The starting design was a nanobody against a bacterial DUF4258 domain-containing protein, set mainly against a stretch of target strand rich in aromatic side chains.

Target sequence: MKPIRLTKHARGYFERRGFTVDEVETAIRSETWQSAEKGRLECAREYEFGRDWNGCRYAWKKVNPIFVEEETEIVVITVYTFYY

Starting nanobody: EVQLVESGGGVVQPGGSLRLSCAASGSIFRIGMMAWYRQAPGKQRELVALIFGDGTTKSADSVKGRFTISRVNAKDTVYLQMNSLRPEDTALYYCYMVSVSDEGQDQYWGQGTLVTVSS

Computed backbone of the complex, before any changes:
């Protein structure tokens, strides 16, 4: 099982987008991978949330990593989050 | 800048139907999610239905079987087909969109379209 590494760019979004490393890794390990733009891969996993985010209450959060699979590791380029 | 324009609201009798539409202006960004929310007077805004970029949809339990969200990718337009309308569906309906790109993600709200269900 290849190790997962978040780039400095992806790590810069932790607070603004509200994802954790555990959520990103769980999504990559558990969900089906699909093709993304620029030869990258993506997947997504929904989590119960039930909290306020930026002044609004949301029941759910979806964490959507964008990544590449290299020979010895998986590299997460960025992470999108959706609240609903 | 992206703008969302809702249309299709109006007054309808109980049991009737309406189709709401929301068009995103001028965008070539990738759409991560589009959704309809509603807010009745004195109530909190609530999710009605959403559609993700991969076509996956979700609906609130209160509208399942009655409302259908759909999307036309070529026009960045989302629709909400509302059937079997009830007085409790009366609300201001808002379009919501999240766009995604290599540089980030952005959120947009429309100004709303009014739906009134009454005799």

All structures and binding outcomes here were computed, not measured. Numbering runs sequentially along each chain, not by an antibody scheme.

The binder's Met33 (CDR1), Leu50 and Phe52 (CDR2), and Val98 and Val100 (CDR3) covered the target's Tyr80, Phe82 and Tyr84. Around them, binder Lys58 formed a salt bridge with target Glu46, and binder Asp102 with target Lys38 and Arg40.

The first variant was L50A/K58G/S101P. Binder Leu50 and Lys58 had rested on target Tyr84, Lys58 also pairing with Glu46, while Ser101's backbone hydrogen-bonded to target Tyr80. The prediction was strongly affinity-reducing. Ala50 and Gly58 made no lasting contact, and Pro101, lacking a backbone NH, only grazed Tyr80. Losing packing and polar anchors together probably explained the drop.

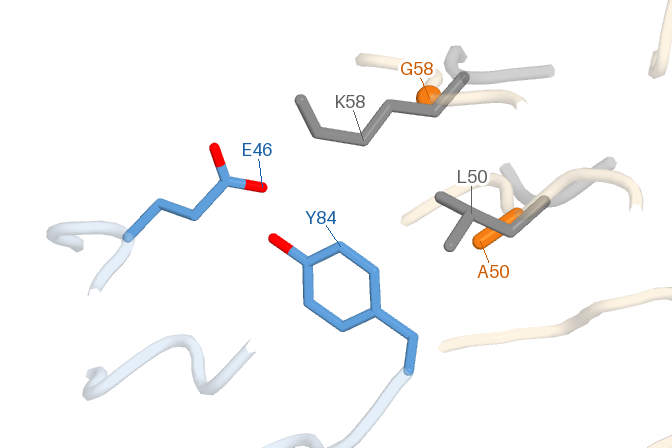
K58G and L50A beside target Glu46 and Tyr84, with old side chains gray, new ones orange and target residues blue. These views use one predicted model apiece and draw its polar contacts as dashes; a bond that most other predictions lack is treated as absent in the text.

R30M/G32Y changed two CDR1 residues that skimmed the target, Arg30 at Glu37 and Tyr80, and Gly32 at Phe82. Predicted binding was reduced. Met30 lay free, and Tyr32 met target Phe82 while binder Met33 and Phe52 left it, suggesting that the new ring displaced existing packing.

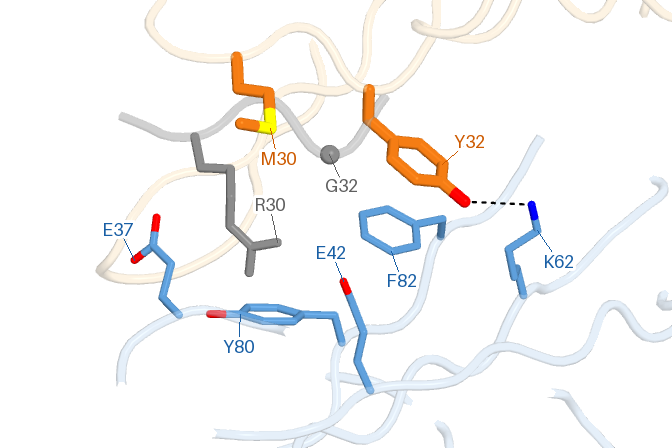
G32Y and R30M near target Glu37, Tyr80 and Phe82.

M33L/V100L altered binder Met33, against target Phe82 and Tyr84, and Val100, against target Tyr80 and Phe82. This binder was predicted to grip better and became the incumbent. Both leucines kept those partners, perhaps fitting the rings more snugly. Binder Tyr96 gained packing against target Tyr58 and a hydrogen bond to the target's Tyr83 backbone, though a few contacts elsewhere lapsed.

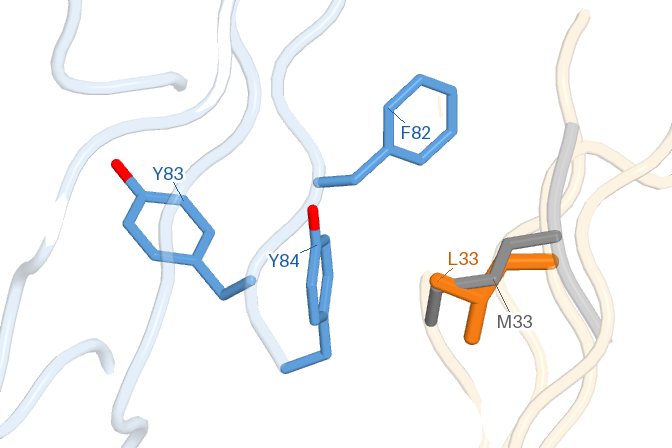
M33L with target Phe82, Tyr83 and Tyr84.

K58N/L100I/Q105E replaced the binder's Lys58, paired with target Glu46; Leu100, on target Tyr80 and Phe82; and Gln105, which met target Arg17, Tyr80 and the Thr81 backbone. It rendered the binder far less potent in the prediction. Ile100 and Glu105 kept their contacts, Glu105 even adding a salt bridge to Arg17, but Asn58 engaged nothing. The lost Glu46 pairing was the likeliest cost.

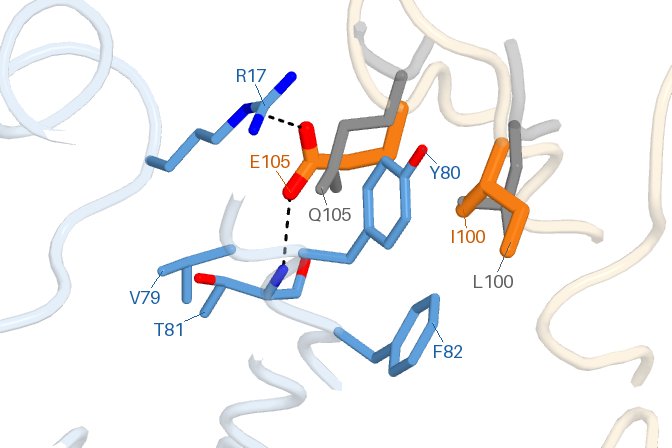
Q105E and L100I among target Arg17, Tyr80, Thr81 and Phe82.

K58Y/Y96L exchanged the same lysine and binder Tyr96, which held target Tyr58 and the Tyr83 backbone. Predicted affinity decreased relative to the incumbent. The new tyrosine lay against target Trp60 and Tyr84, while Leu96 lost contact. Aromatic packing apparently could not repay the missing salt bridge and hydrogen bond.

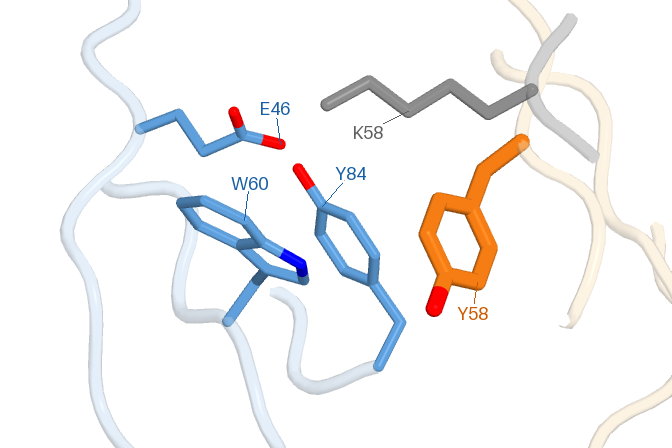
K58Y near target Glu46, Trp60 and Tyr84.

K58I/V98L/G104L changed binder Lys58 again, along with Val98, on target Phe82, and Gly104, which brushed target Tyr13, Arg17 and Tyr80. The computed effect was strongly affinity-reducing. No reliable pose emerged, so lost charge and CDR3 crowding remained only possible causes.

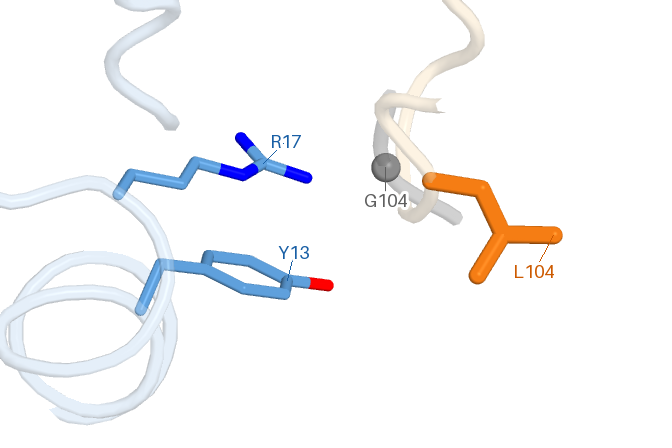
G104L beside target Tyr13 and Arg17.

In L50M/F52L/Y96H, the outgoing Leu50 had touched target Tyr84, Phe52 target Lys62 and Tyr84, and Tyr96 target Tyr58 and Tyr83. Modelled binding was reduced. Met50 kept its partner, Leu52 traded Tyr84 for Phe82, and His96 made no stable contact. The smaller residues at 52 and 96 plausibly covered the target's rings less well.

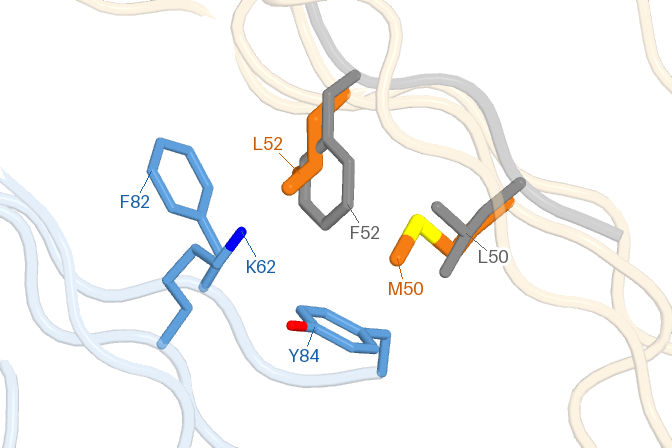
F52L and L50M with target Lys62, Phe82 and Tyr84.

F52G/Y96F/D102S removed the binder's Phe52 ring from target Lys62 and Tyr84, the hydroxyl from Tyr96 near target Tyr83, and the Asp102 charge paired with target Lys38. The binder was predicted to grip far worse. Its placement was uncertain, and the three losses could not be separated.

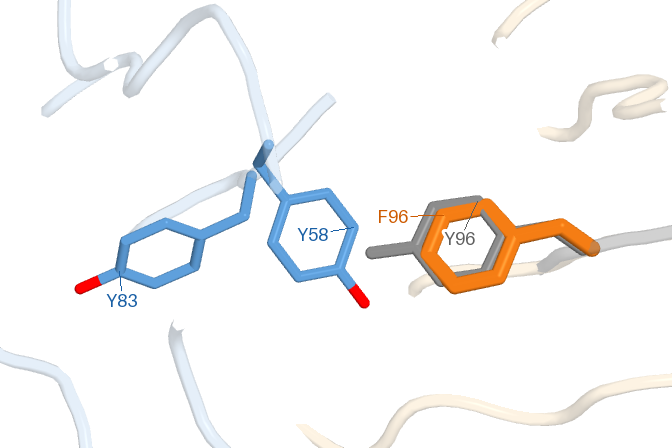
Y96F, laid onto the incumbent's pose, beside target Tyr58 and Tyr83.

R30H/S101I/G104F replaced binder Ser101, backbone-bonded to target Tyr80, and the lightly engaged Arg30 and Gly104. It left the binder much less potent by prediction. Ile101 lost contact, His30 grazed target Glu37, and Phe104 only brushed target Tyr13 and Arg17. The added bulk found little to rest on and may have distorted CDR3.

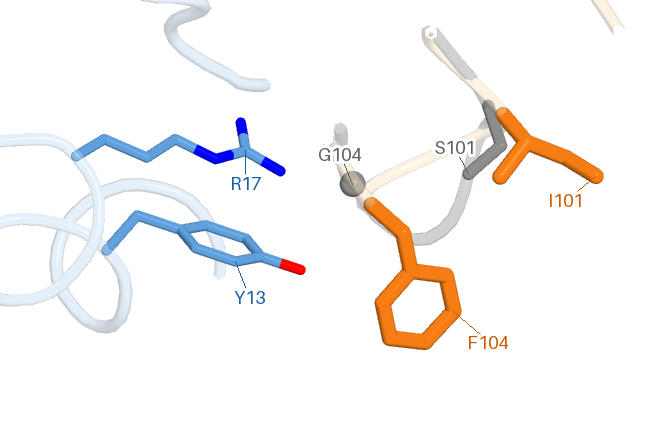
G104F and S101I near target Tyr13 and Arg17.

F29K/L33V changed binder Phe29, which had no lasting target contact, and Leu33, which spanned target Phe82 and Tyr84. Predicted affinity fell far below the incumbent's. Lys29 skimmed target Glu37, Val33 reached only Phe82, and binder Tyr96 lost its hold. Valine may have been too short, or Phe29 may have supported CDR1.

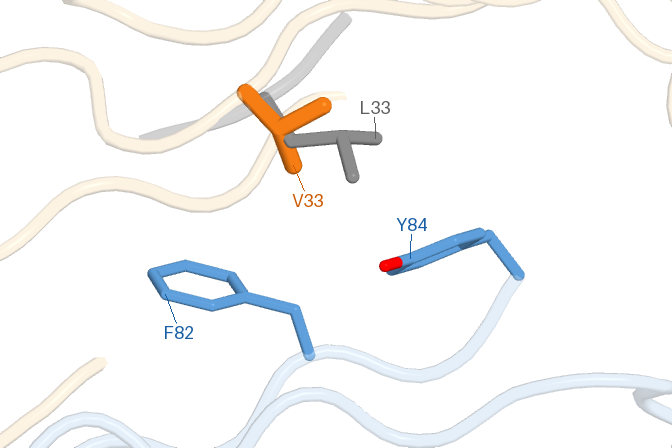
L33V with target Phe82 and Tyr84.

F52Y/S101D added a hydroxyl to the binder ring touching target Lys62 and Tyr84, and a charge at the serine backbone-bonded to target Tyr80. The pair was predicted to be strongly affinity-reducing. Without a dependable pose, contacts offered no explanation.

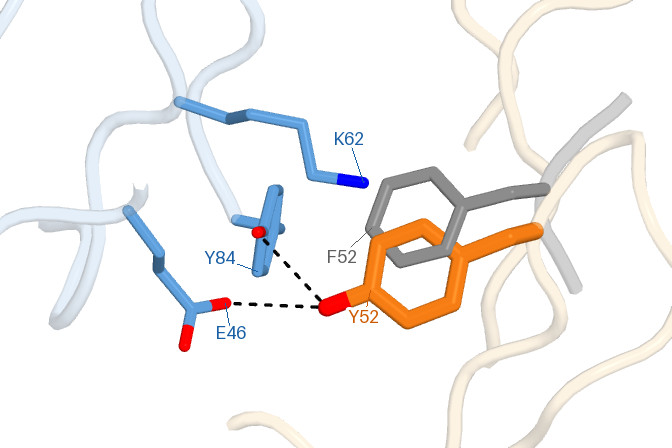
F52Y among target Glu46, Lys62 and Tyr84.

F52D/V98L replaced that same ring and enlarged binder Val98, which sat on target Phe82. Computed binding was sharply reduced. Again no pose was trustworthy; aspartate might have been expected to suit target Lys62, but could hardly reproduce aromatic packing.

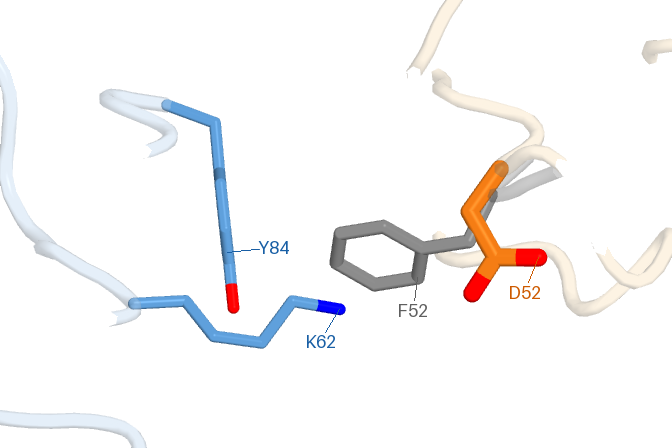
F52D beside target Lys62 and Tyr84.

F52W/K58R/Q107F revisited binder Phe52, on target Lys62 and Tyr84, and Lys58, paired with target Glu46, and changed Gln107, which skimmed target Asn54 and Tyr58. The binder was predicted to grip better and became the incumbent. Trp52 spanned target Lys62, Phe82 and Tyr84, Arg58 retained the salt bridge, and Phe107 met target Tyr83. Binder Trp109 gained a hydrogen bond to target Tyr58. Broader aromatic coverage with the charge preserved probably helped, though no single mutation could be credited.

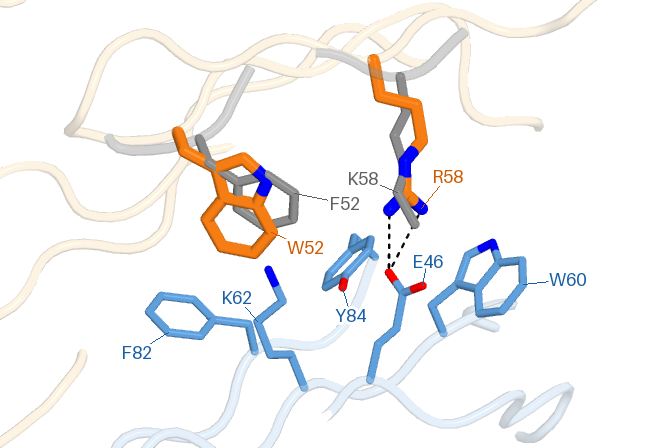
F52W and K58R with target Glu46, Trp60, Lys62, Phe82 and Tyr84.

L33G/E103M/F107V altered binder Leu33, by then on target Tyr84 alone; Glu103, backbone-bonded to target Tyr13 and Arg17; and Phe107, on target Tyr83. It rendered the binder far less potent in the model. Met103 reached target His9, Ile77 and Thr78, but Gly33 and Val107 lost contact, which seemingly outweighed that gain.

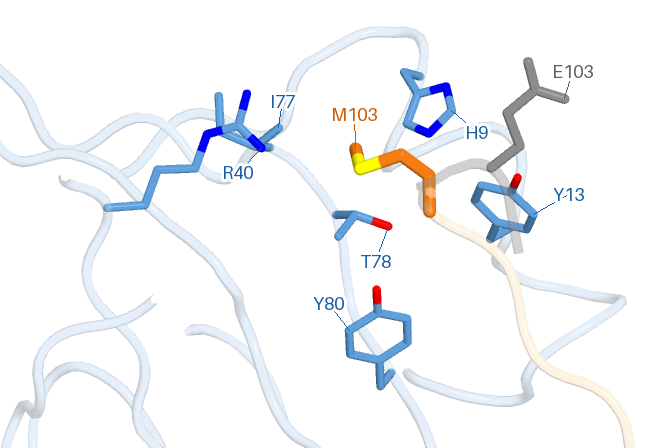
E103M near target His9, Tyr13, Ile77 and Thr78.

S101D/E103D/D106P changed three CDR3 residues: Ser101, backbone-bonded to target Tyr80; Glu103, backbone-bonded to target Tyr13 and Arg17; and Asp106, without a steady partner. Predicted affinity increased, making this the incumbent. The new residues touched little, but binder Leu100 took over the backbone bond to Tyr80, and Asp102 left target Lys38 for His9. The loop probably settled differently, perhaps stiffened by proline. S101D had also appeared alongside F52Y, so it was not harmful enough to sink every combination.

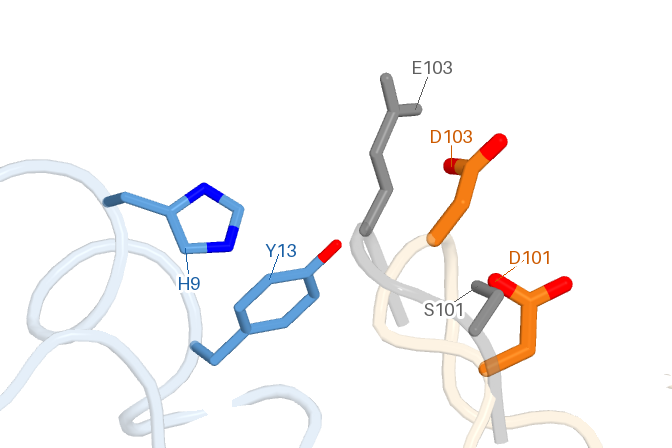
E103D and S101D near target His9 and Tyr13.

L33M/R58Y/V98K replaced binder Leu33, on target Phe82 and Tyr84; Arg58, paired with target Glu46; and Val98, on target Phe82. The prediction was strongly affinity-reducing. Met33 kept its partners and Lys98 added a hydrogen bond to the target's Thr81 backbone, but position 58 disengaged and binder Tyr96 lost its anchors. The broken salt bridge and a charge amid nonpolar packing were both plausible causes.

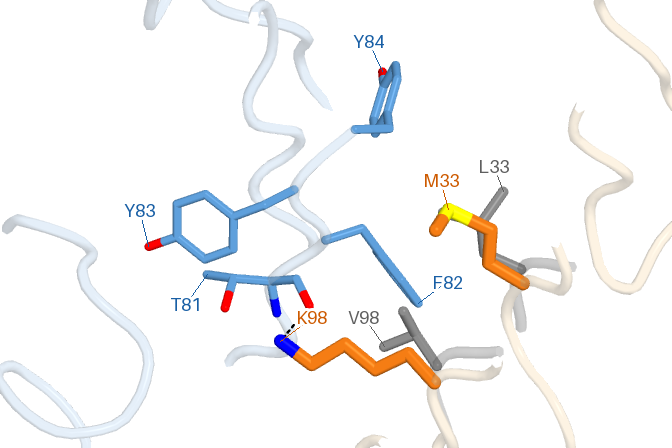
L33M and V98K with target Thr81, Phe82, Tyr83 and Tyr84.

R30H/L33Y/D102A changed binder Arg30, now salt-bridged to target Glu37; Leu33, on target Phe82 and Tyr84; and Asp102, which hydrogen-bonded to target His9, Thr78 and Tyr13 and paired with Arg17. Predicted binding was greatly reduced. His30 hydrogen-bonded to Glu37, and Tyr33 added a bond to the target's Tyr83 backbone as binder Tyr96 lost its own. Ala102 kept only a backbone bond to Tyr13, so dismantling this polar network was probably costly.

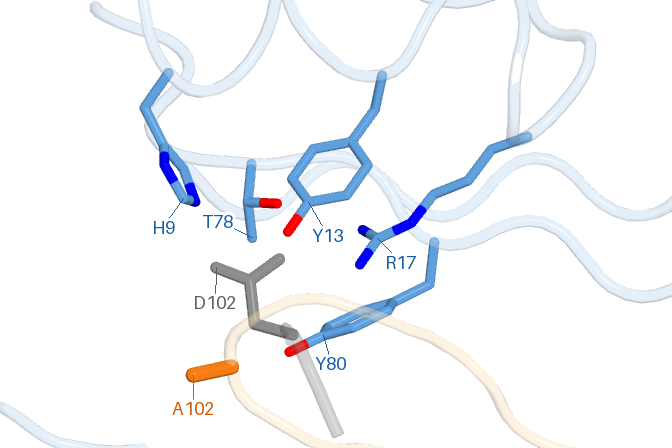
D102A among target His9, Tyr13, Arg17, Thr78 and Tyr80.

R30S/L100G/D101W replaced binder Arg30, paired with target Glu37; Leu100, which held target Tyr80 and Phe82; and Asp101, which brushed target Arg17 and Tyr80. The binder was expected to grip worse. Ser30 disengaged, Gly100 only skimmed Phe82, and binder Asp102 lost target His9. Trp101 lay against Tyr80, perhaps partly replacing the leucine.

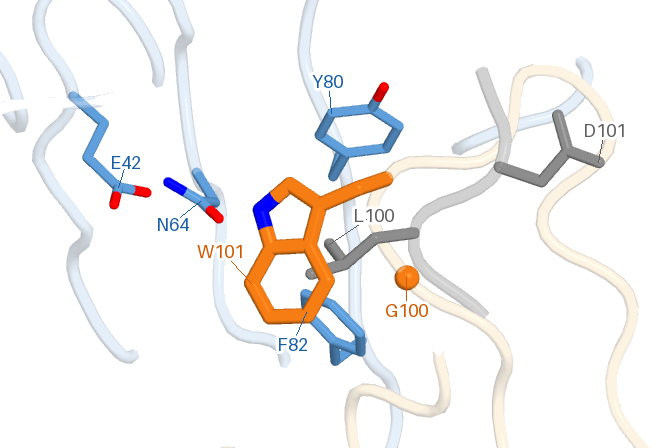
L100G and D101W near target Tyr80 and Phe82.

G32D/Y96L/G104N altered binder Gly32, grazing target Phe82; Tyr96, anchored at target Tyr58 and Tyr83; and Gly104, backbone-bonded to target Tyr13. It made the binder far less potent by prediction. Asp32 pressed a charge against Phe82, Leu96 merely brushed Tyr83, and Asn104 only grazed target Arg16 and Arg17. Each change plausibly contributed.

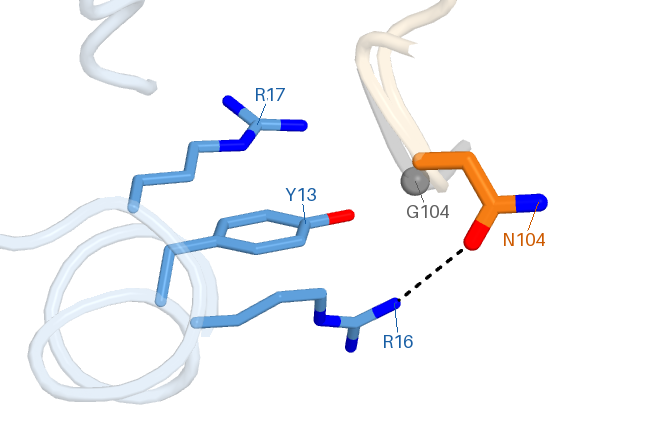
G104N beside target Tyr13, Arg16 and Arg17.

The best design carried M33L/F52W/K58R/V100L/S101D/E103D/D106P/Q107F. It was predicted to bind far better than the start, with a confidently modelled interface.

Final nanobody: EVQLVESGGGVVQPGGSLRLSCAASGSIFRIGLMAWYRQAPGKQRELVALIWGDGTTRSADSVKGRFTISRVNAKDTVYLQMNSLRPEDTALYYCYMVSLDDDGQPFYWGQGTLVTVSS

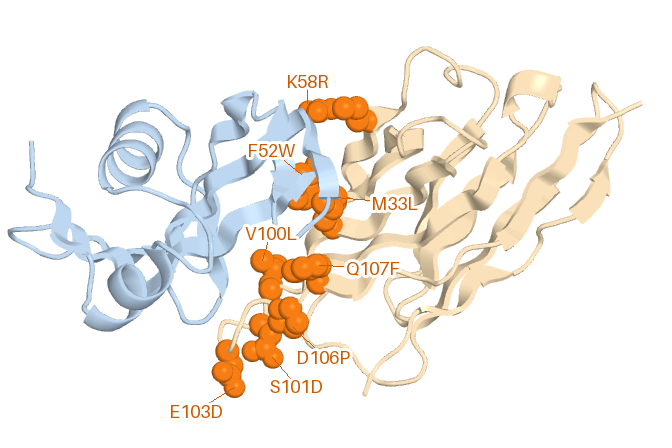
The final complex, with the target pale blue, the binder pale orange and side chains differing from the start as orange spheres.

The predictions favored close nonpolar coverage of the target's Tyr80, Phe82 and Tyr84, supplied by binder Leu33, Leu50, Trp52, Val98 and Leu100. They also favored lysine or arginine at binder position 58, facing target Glu46, and tyrosine at 96, where the binder's Tyr96 and Trp109 together held target Tyr58. In CDR3, Asp102 suited the polar site formed by target His9, Arg17 and Thr78, backed by hydrogen bonds from binder Leu100, Gly104 and Gln105. In CDR1, Arg30 complemented target Glu37.

Predicted binding fell in every variant that removed the positive charge at binder position 58, replaced Tyr96, Val98 or Arg30, shrank the side chain at 33 or 52, or gave Gly32 or Gly104 a side chain. Because mutations always came in groups, these were patterns rather than isolated effects, but they favored keeping the polar anchors intact while extending the packing around them.